The target is a chorismate-binding protein from Bacteroidales, possibly a single domain of it.

Target sequence: MCQFVDAIQYSNGEFKRIAYHQKRAEAAVKEYYPLSNVFSIMDYLRQLELPTTGIYKLRICYTDTIQSYECIPYKKREIKELHLVETHIKSRKYKLADRSDYTIANNFDLNNSDILFVRDGLLTDTSYANIALLKNGIWYTPRTPLIFGVNRASLLDQGIIVEKDILEKNIPHYEKIAIFNAMIEFGELILSINAIHR

Starting nanobody, numbered sequentially along the chain: QVQLVESGGGLVQPGGSLRLSCAASGSNGVFNMMGWYRQAPGEQRESVASMYGDIFTDYADSVKGRFTISRDNAKNTVALQMNSLKPEDTAVYYCHAILIRRGEAYEYWGQGTQVTVSS

The structures and outcomes here all reflect how a prediction model sees the interface, and none is a lab measurement.

## Trial 1: p.Tyr52Phe

With p.Tyr52Phe in the nanobody's CDR2, predicted binding is sharply reduced from the starting design. Tyr52 hydrogen-bonds to the backbone of target Gly137 and packs against Gly137, Trp139 and Ile160. The variant cannot be placed reliably, which suggests that the missing hydroxyl helps anchor the complex.

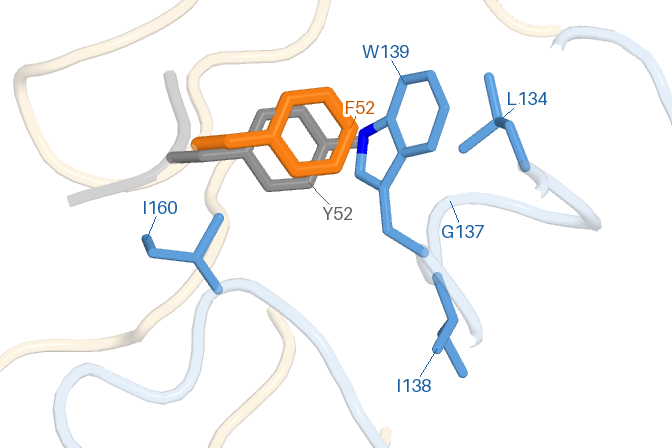
p.Tyr52Phe near Gly137, Trp139 and Ile160, with the old side chain gray, the new one orange and target residues blue. The close-ups each come from a single predicted structure, whose polar contacts are dashed; some don't hold up in repeat predictions, and the text doesn't count them.

## Trial 2: p.Ile55Arg

The CDR2 mutation p.Ile55Arg is far inferior by the score. Ile55 rests against target Ile160, whereas arginine forms a salt bridge with target Glu185, and the binder's Tyr52 gains a hydrogen bond to Trp139. These polar gains apparently do not repay the lost hydrophobic contact, perhaps because burying charge is costly.

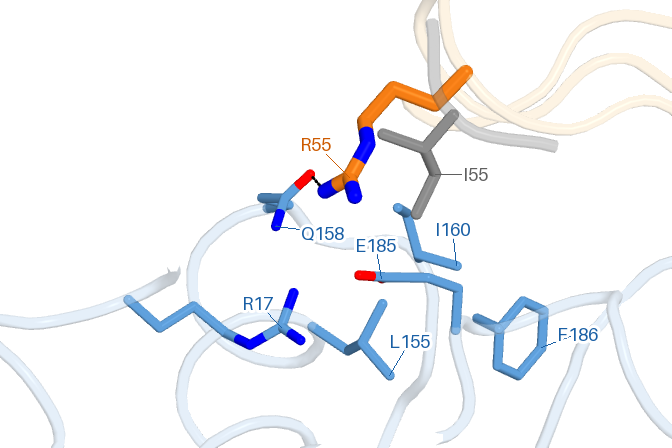
p.Ile55Arg with target Ile160, Glu185 and Phe186.

## Trial 3: p.Phe56Leu

Next in CDR2 comes p.Phe56Leu, and predicted binding is reduced. Phe56 lies across target Trp139, Phe186, Gly187 and Ile190. Leucine keeps only Trp139 and Phe186, although the binder's Ile55 now also reaches Phe186. A flat ring probably covers this patch better.

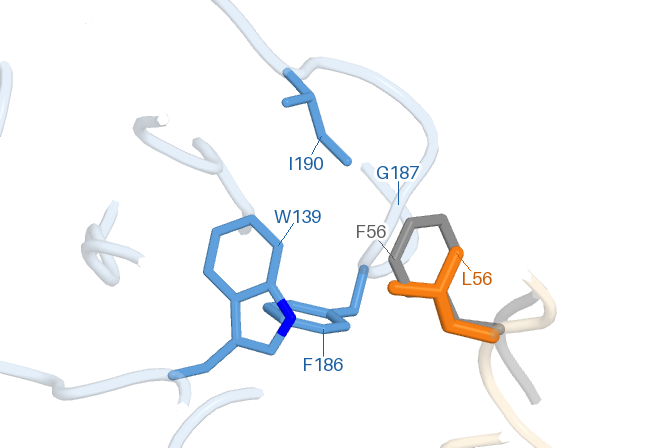
p.Phe56Leu with target Trp139, Phe186, Gly187 and Ile190.

## Trial 4: p.Glu107Gln

With p.Glu107Gln in CDR3, predicted binding is improved. Glu107 only grazes target Asn136 and Ile138, while glutamine settles against Ile138. A neutral amide of similar size is plausibly easier to hold beside a hydrophobic side chain than a carboxylate is. This variant becomes the current lead.

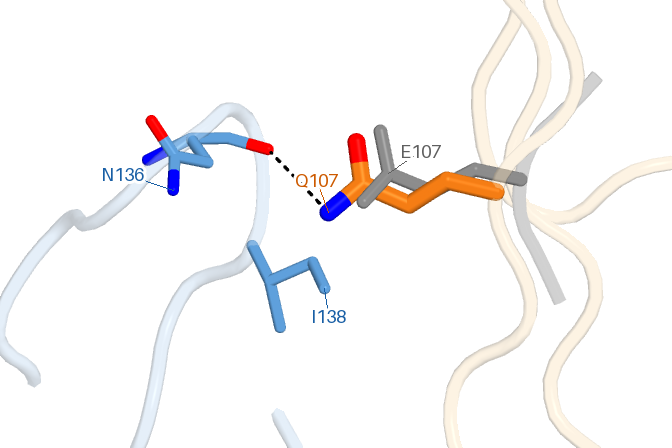
p.Glu107Gln with target Asn136 and Ile138.

## Trial 5: p.Tyr52Val

Adding p.Tyr52Val gives a design far inferior to the current lead by the score. No dependable binding pose emerges. Valine has neither a hydroxyl for the target's Gly137 backbone nor, presumably, the reach to replace the ring against Trp139 and Ile160.

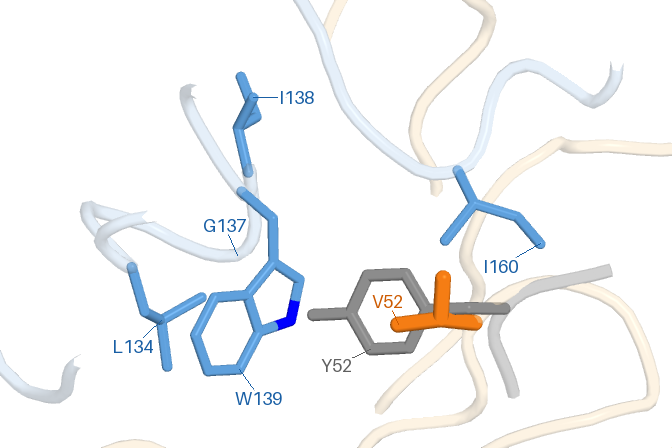
p.Tyr52Val with target Gly137, Trp139 and Ile160.

## Trial 6: p.Phe56Ile

For p.Phe56Ile, predicted binding is greatly reduced. In the current lead, Phe56 contacts target Phe186, Gly187 and Ile190, but with isoleucine the complex is too uncertain to interpret. Branching close to the backbone may suit this site even less than leucine's shape does.

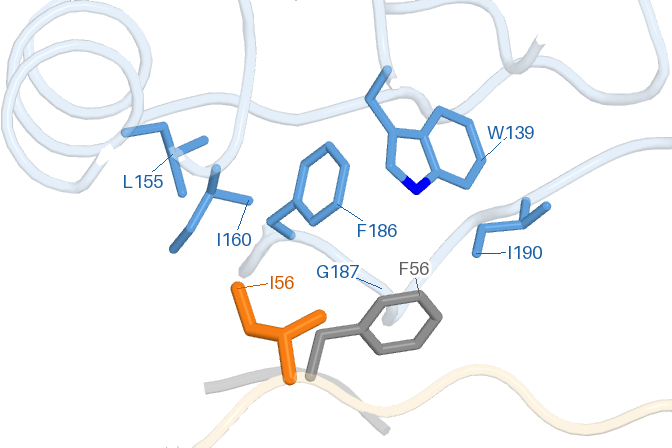
p.Phe56Ile with target Phe186, Gly187 and Ile190.

## Trial 7: p.Ile55Val

The mutation p.Ile55Val leaves predicted binding essentially unchanged. Valine preserves the contact with target Ile160 and also touches Phe186, so a slightly smaller hydrophobic residue seems sufficient. The current lead keeps Ile55.

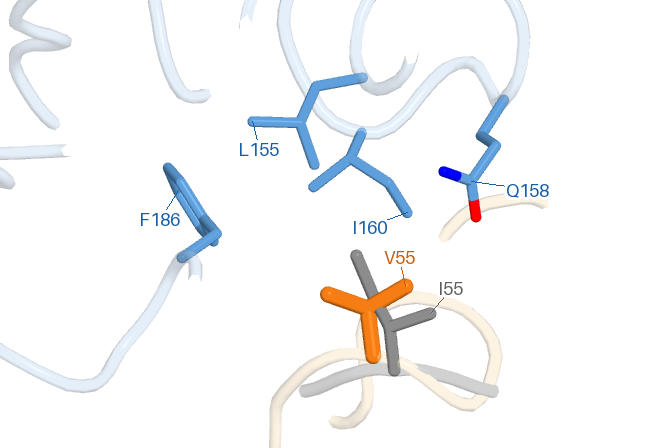
p.Ile55Val with target Ile160 and Phe186.

## Trial 8: p.Tyr52Phe

Here p.Tyr52Phe is made alongside Gln107, and predicted binding is strongly reduced. This time there is a pose to inspect: the ring still meets target Trp139 and Ile160, but both the hydrogen bond and the packing with Gly137 disappear. Since the residues differ only by a hydroxyl, that group looks decisive.

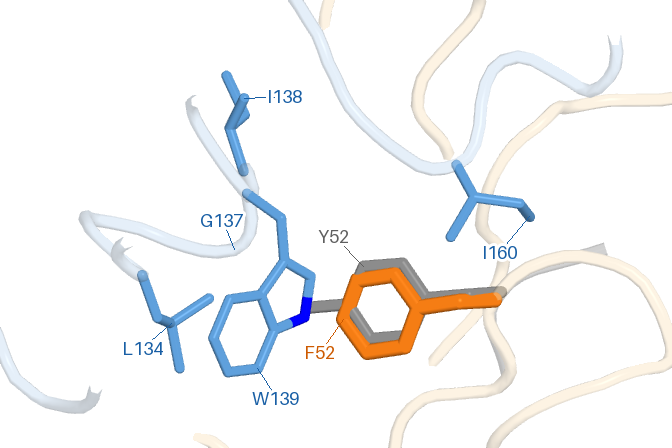
p.Tyr52Phe with target Gly137, Trp139 and Ile160.

## Trial 9: p.Phe56Leu

On the Gln107 background, p.Phe56Leu is inferior by the score. Leucine holds target Phe186 and Ile190 and picks up Trp139, but loses Gly187. Elsewhere in the binder, framework Tyr37 gains a hydrogen bond to the Gly137 backbone, and Ile55 reaches Phe186. Both leucine variants give up Gly187, hinting that the ring's fit against this glycine matters.

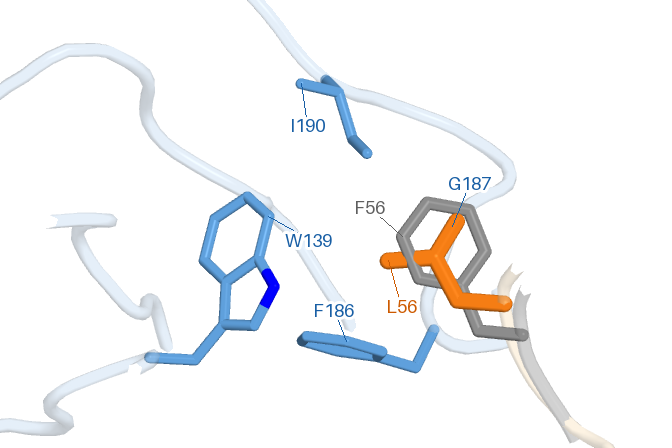
p.Phe56Leu with target Trp139, Phe186, Gly187 and Ile190.

## Trial 10: p.Tyr52Gln

Predicted binding with p.Tyr52Gln is heavily reduced. The model finds no convincing arrangement to replace tyrosine's hold on target Gly137, Trp139 and Ile160. Glutamine can donate hydrogen bonds, so polarity alone appears insufficient without a ring to position it.

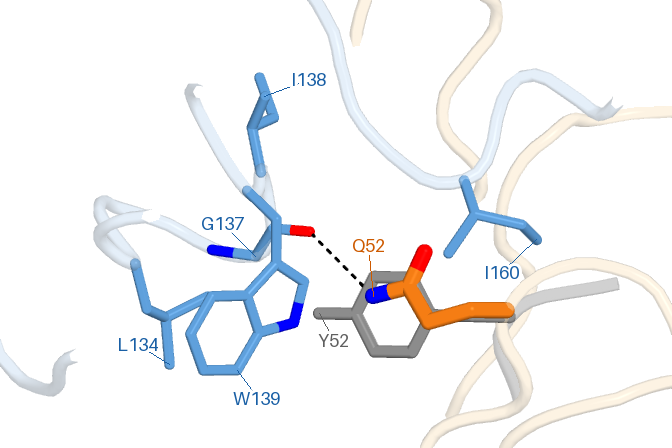
p.Tyr52Gln with target Gly137, Trp139 and Ile160.

## Trial 11: p.Tyr52Arg

The p.Tyr52Arg variant is much inferior by the score, and its placement is unresolved. Arginine is long enough that it might reach the target's Gly137 backbone. However, it would bring flexibility and charge to the spot where tyrosine lies against nonpolar Trp139 and Ile160.

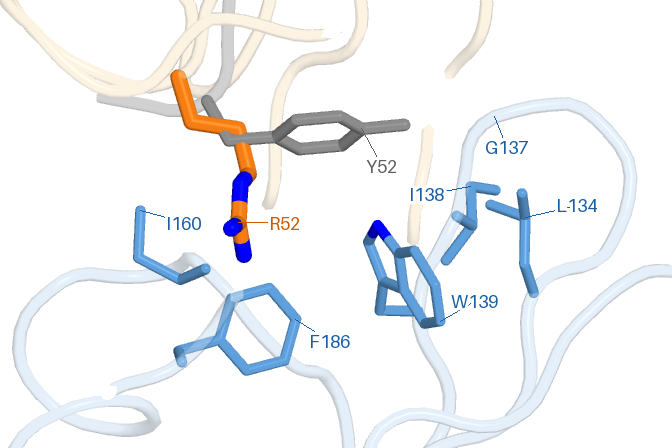
p.Tyr52Arg overlaid on the earlier design's pose, with target Gly137, Trp139 and Ile160.

## Trial 12: p.Ile100Val

In CDR3, p.Ile100Val is superior to the current lead by the score. Ile100 contacts only target Val162 in that design, while valine touches both Val162 and Gly159. Removing a carbon may let the loop sit closer. The current lead now carries Val100 and Gln107.

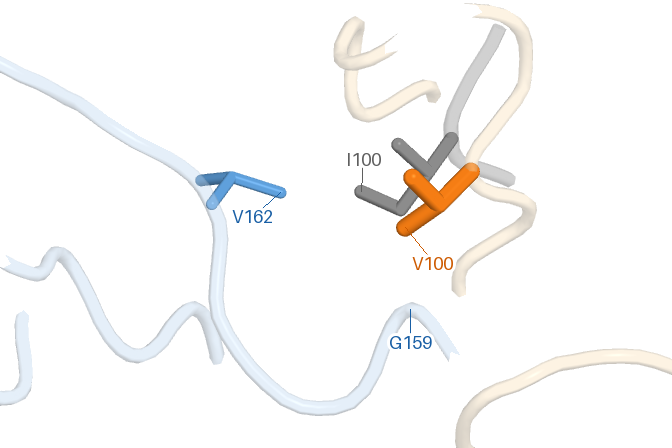
p.Ile100Val with target Gly159 and Val162.

## Trial 13: p.Asn32Phe

With p.Asn32Phe in CDR1, predicted binding is markedly reduced. In the current lead, Asn32 hydrogen-bonds to the backbone of target Gln158 and sits against Gly159. The variant has no trustworthy pose. Phenylalanine's side chain cannot make that bond and may be too bulky for the site.

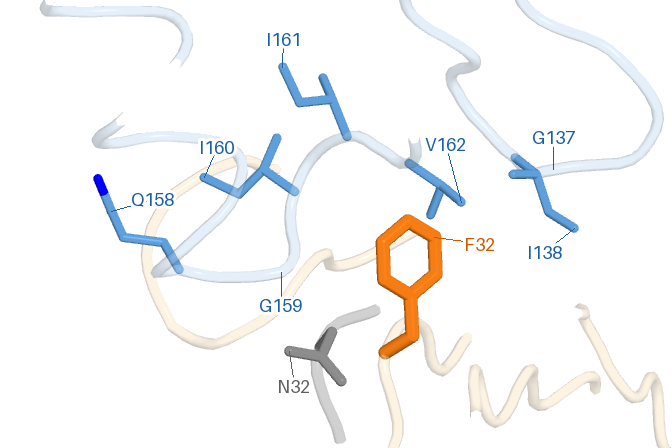
p.Asn32Phe with target Gln158, Gly159 and Ile160.

## Trial 14: p.Tyr52Leu

By the score, p.Tyr52Leu is far inferior to the current lead. Leucine retains the packing against target Trp139 and Ile160 but loses all contact with Gly137, as phenylalanine does in trial 8. Hydrophobic contact alone seems unable to replace the backbone hydrogen bond.

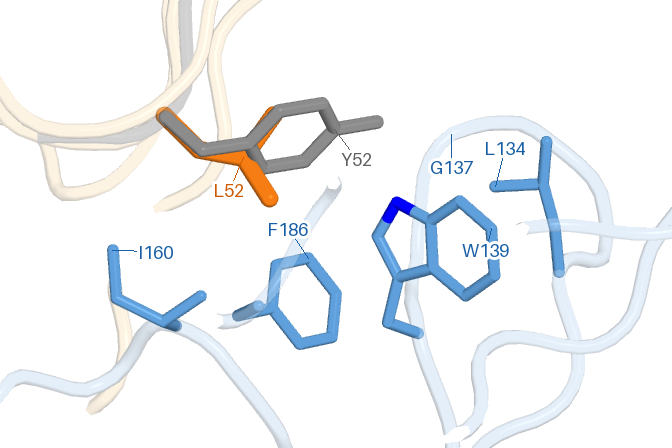
p.Tyr52Leu with target Gly137, Trp139 and Ile160.

## Trial 15: p.Val100Met

When p.Val100Met is introduced, predicted binding is severely reduced. Methionine touches target Gly159 and Val162 just as valine does, so the contacts do not explain the drop. One possibility is that its longer, more flexible chain fits less snugly than valine or isoleucine.

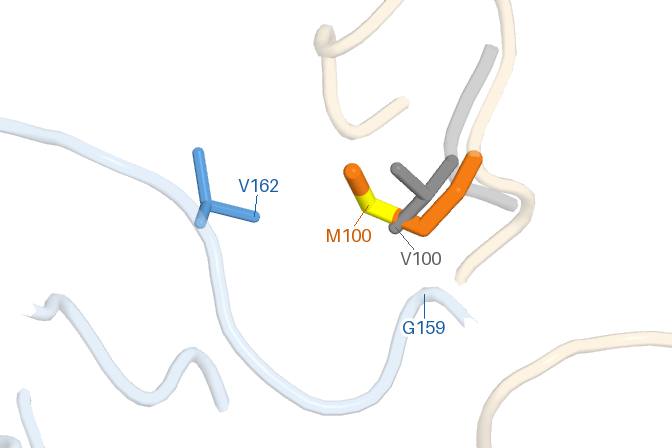
p.Val100Met with target Gly159 and Val162.

## Trial 16: p.Asn32Tyr

The mutation p.Asn32Tyr is inferior by the score, by a wide margin. Tyrosine packs against target Ile138, Gly159 and Ile160 and hydrogen-bonds to the backbones of Trp139 and Ile160, while the binder's Phe56 gains Trp139. But the bond to Gln158 is gone, Tyr52 loses Ile160, and Val100 loses Gly159 and Val162. The large ring appears to make its contacts at the expense of the rest of the interface.

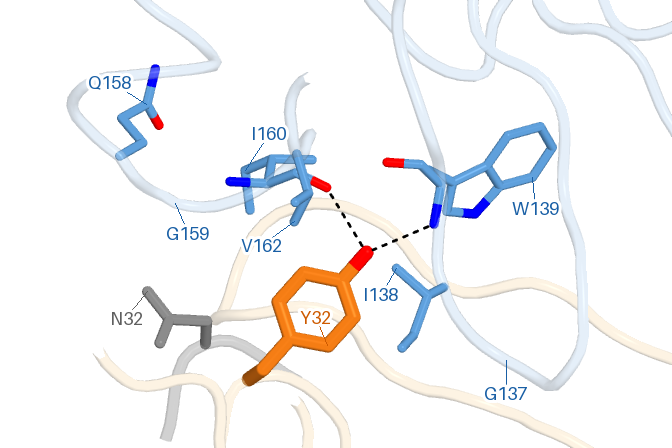
p.Asn32Tyr with target Ile138, Trp139, Gln158, Gly159 and Ile160.

## The resulting design

The best design combines p.Ile100Val and p.Glu107Gln. Its predicted binding is greatly improved over the start, and its interface is modelled with confidence.

Final sequence: QVQLVESGGGLVQPGGSLRLSCAASGSNGVFNMMGWYRQAPGEQRESVASMYGDIFTDYADSVKGRFTISRDNAKNTVALQMNSLKPEDTAVYYCHAILVRRGEAYQYWGQGTQVTVSS

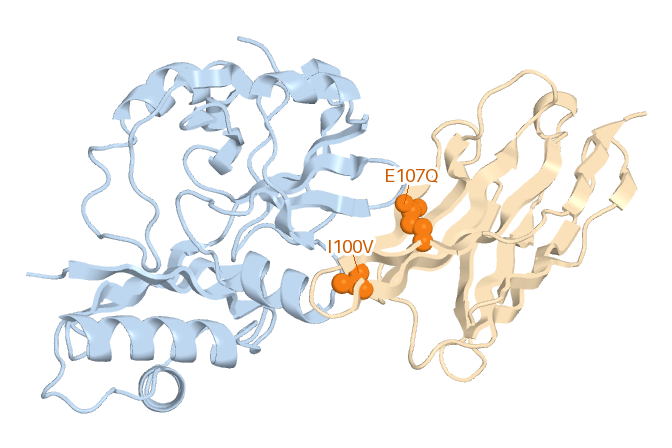
The whole final complex, with the target pale blue, the binder pale orange and the mutated side chains as orange spheres.

## What the predictions favor

In CDR2, the predictions favor tyrosine at binder position 52, where it both bonds to the target's Gly137 backbone and packs against Trp139 and Ile160. Every replacement tried there is far inferior by the score. Position 56 prefers phenylalanine over leucine or isoleucine for covering target Phe186, Gly187 and Ile190. Position 55 accepts isoleucine or valine beside Ile160 and Phe186.

In CDR1, small, polar Asn32 suits the target's Gln158 backbone and Gly159. In CDR3, compact valine is favored at position 100 against Gly159 and Val162, and neutral glutamine at 107 against Ile138.

Other modelled contacts are never tested by mutation. The binder's Asp58 forms a salt bridge with target Lys176, Tyr37 bonds to the Gly137 backbone, Ile98 packs against Gly137 and Ile138, and Ala105 touches Ile138.

The predictions argue against replacing Tyr52 or Phe56, against aromatic bulk at 32, and against arginine at 55 or methionine at 100. This surface appears to reward closely fitting, mostly uncharged side chains and well-placed hydrogen bonds to its backbone, so a new contact should be weighed against those it displaces.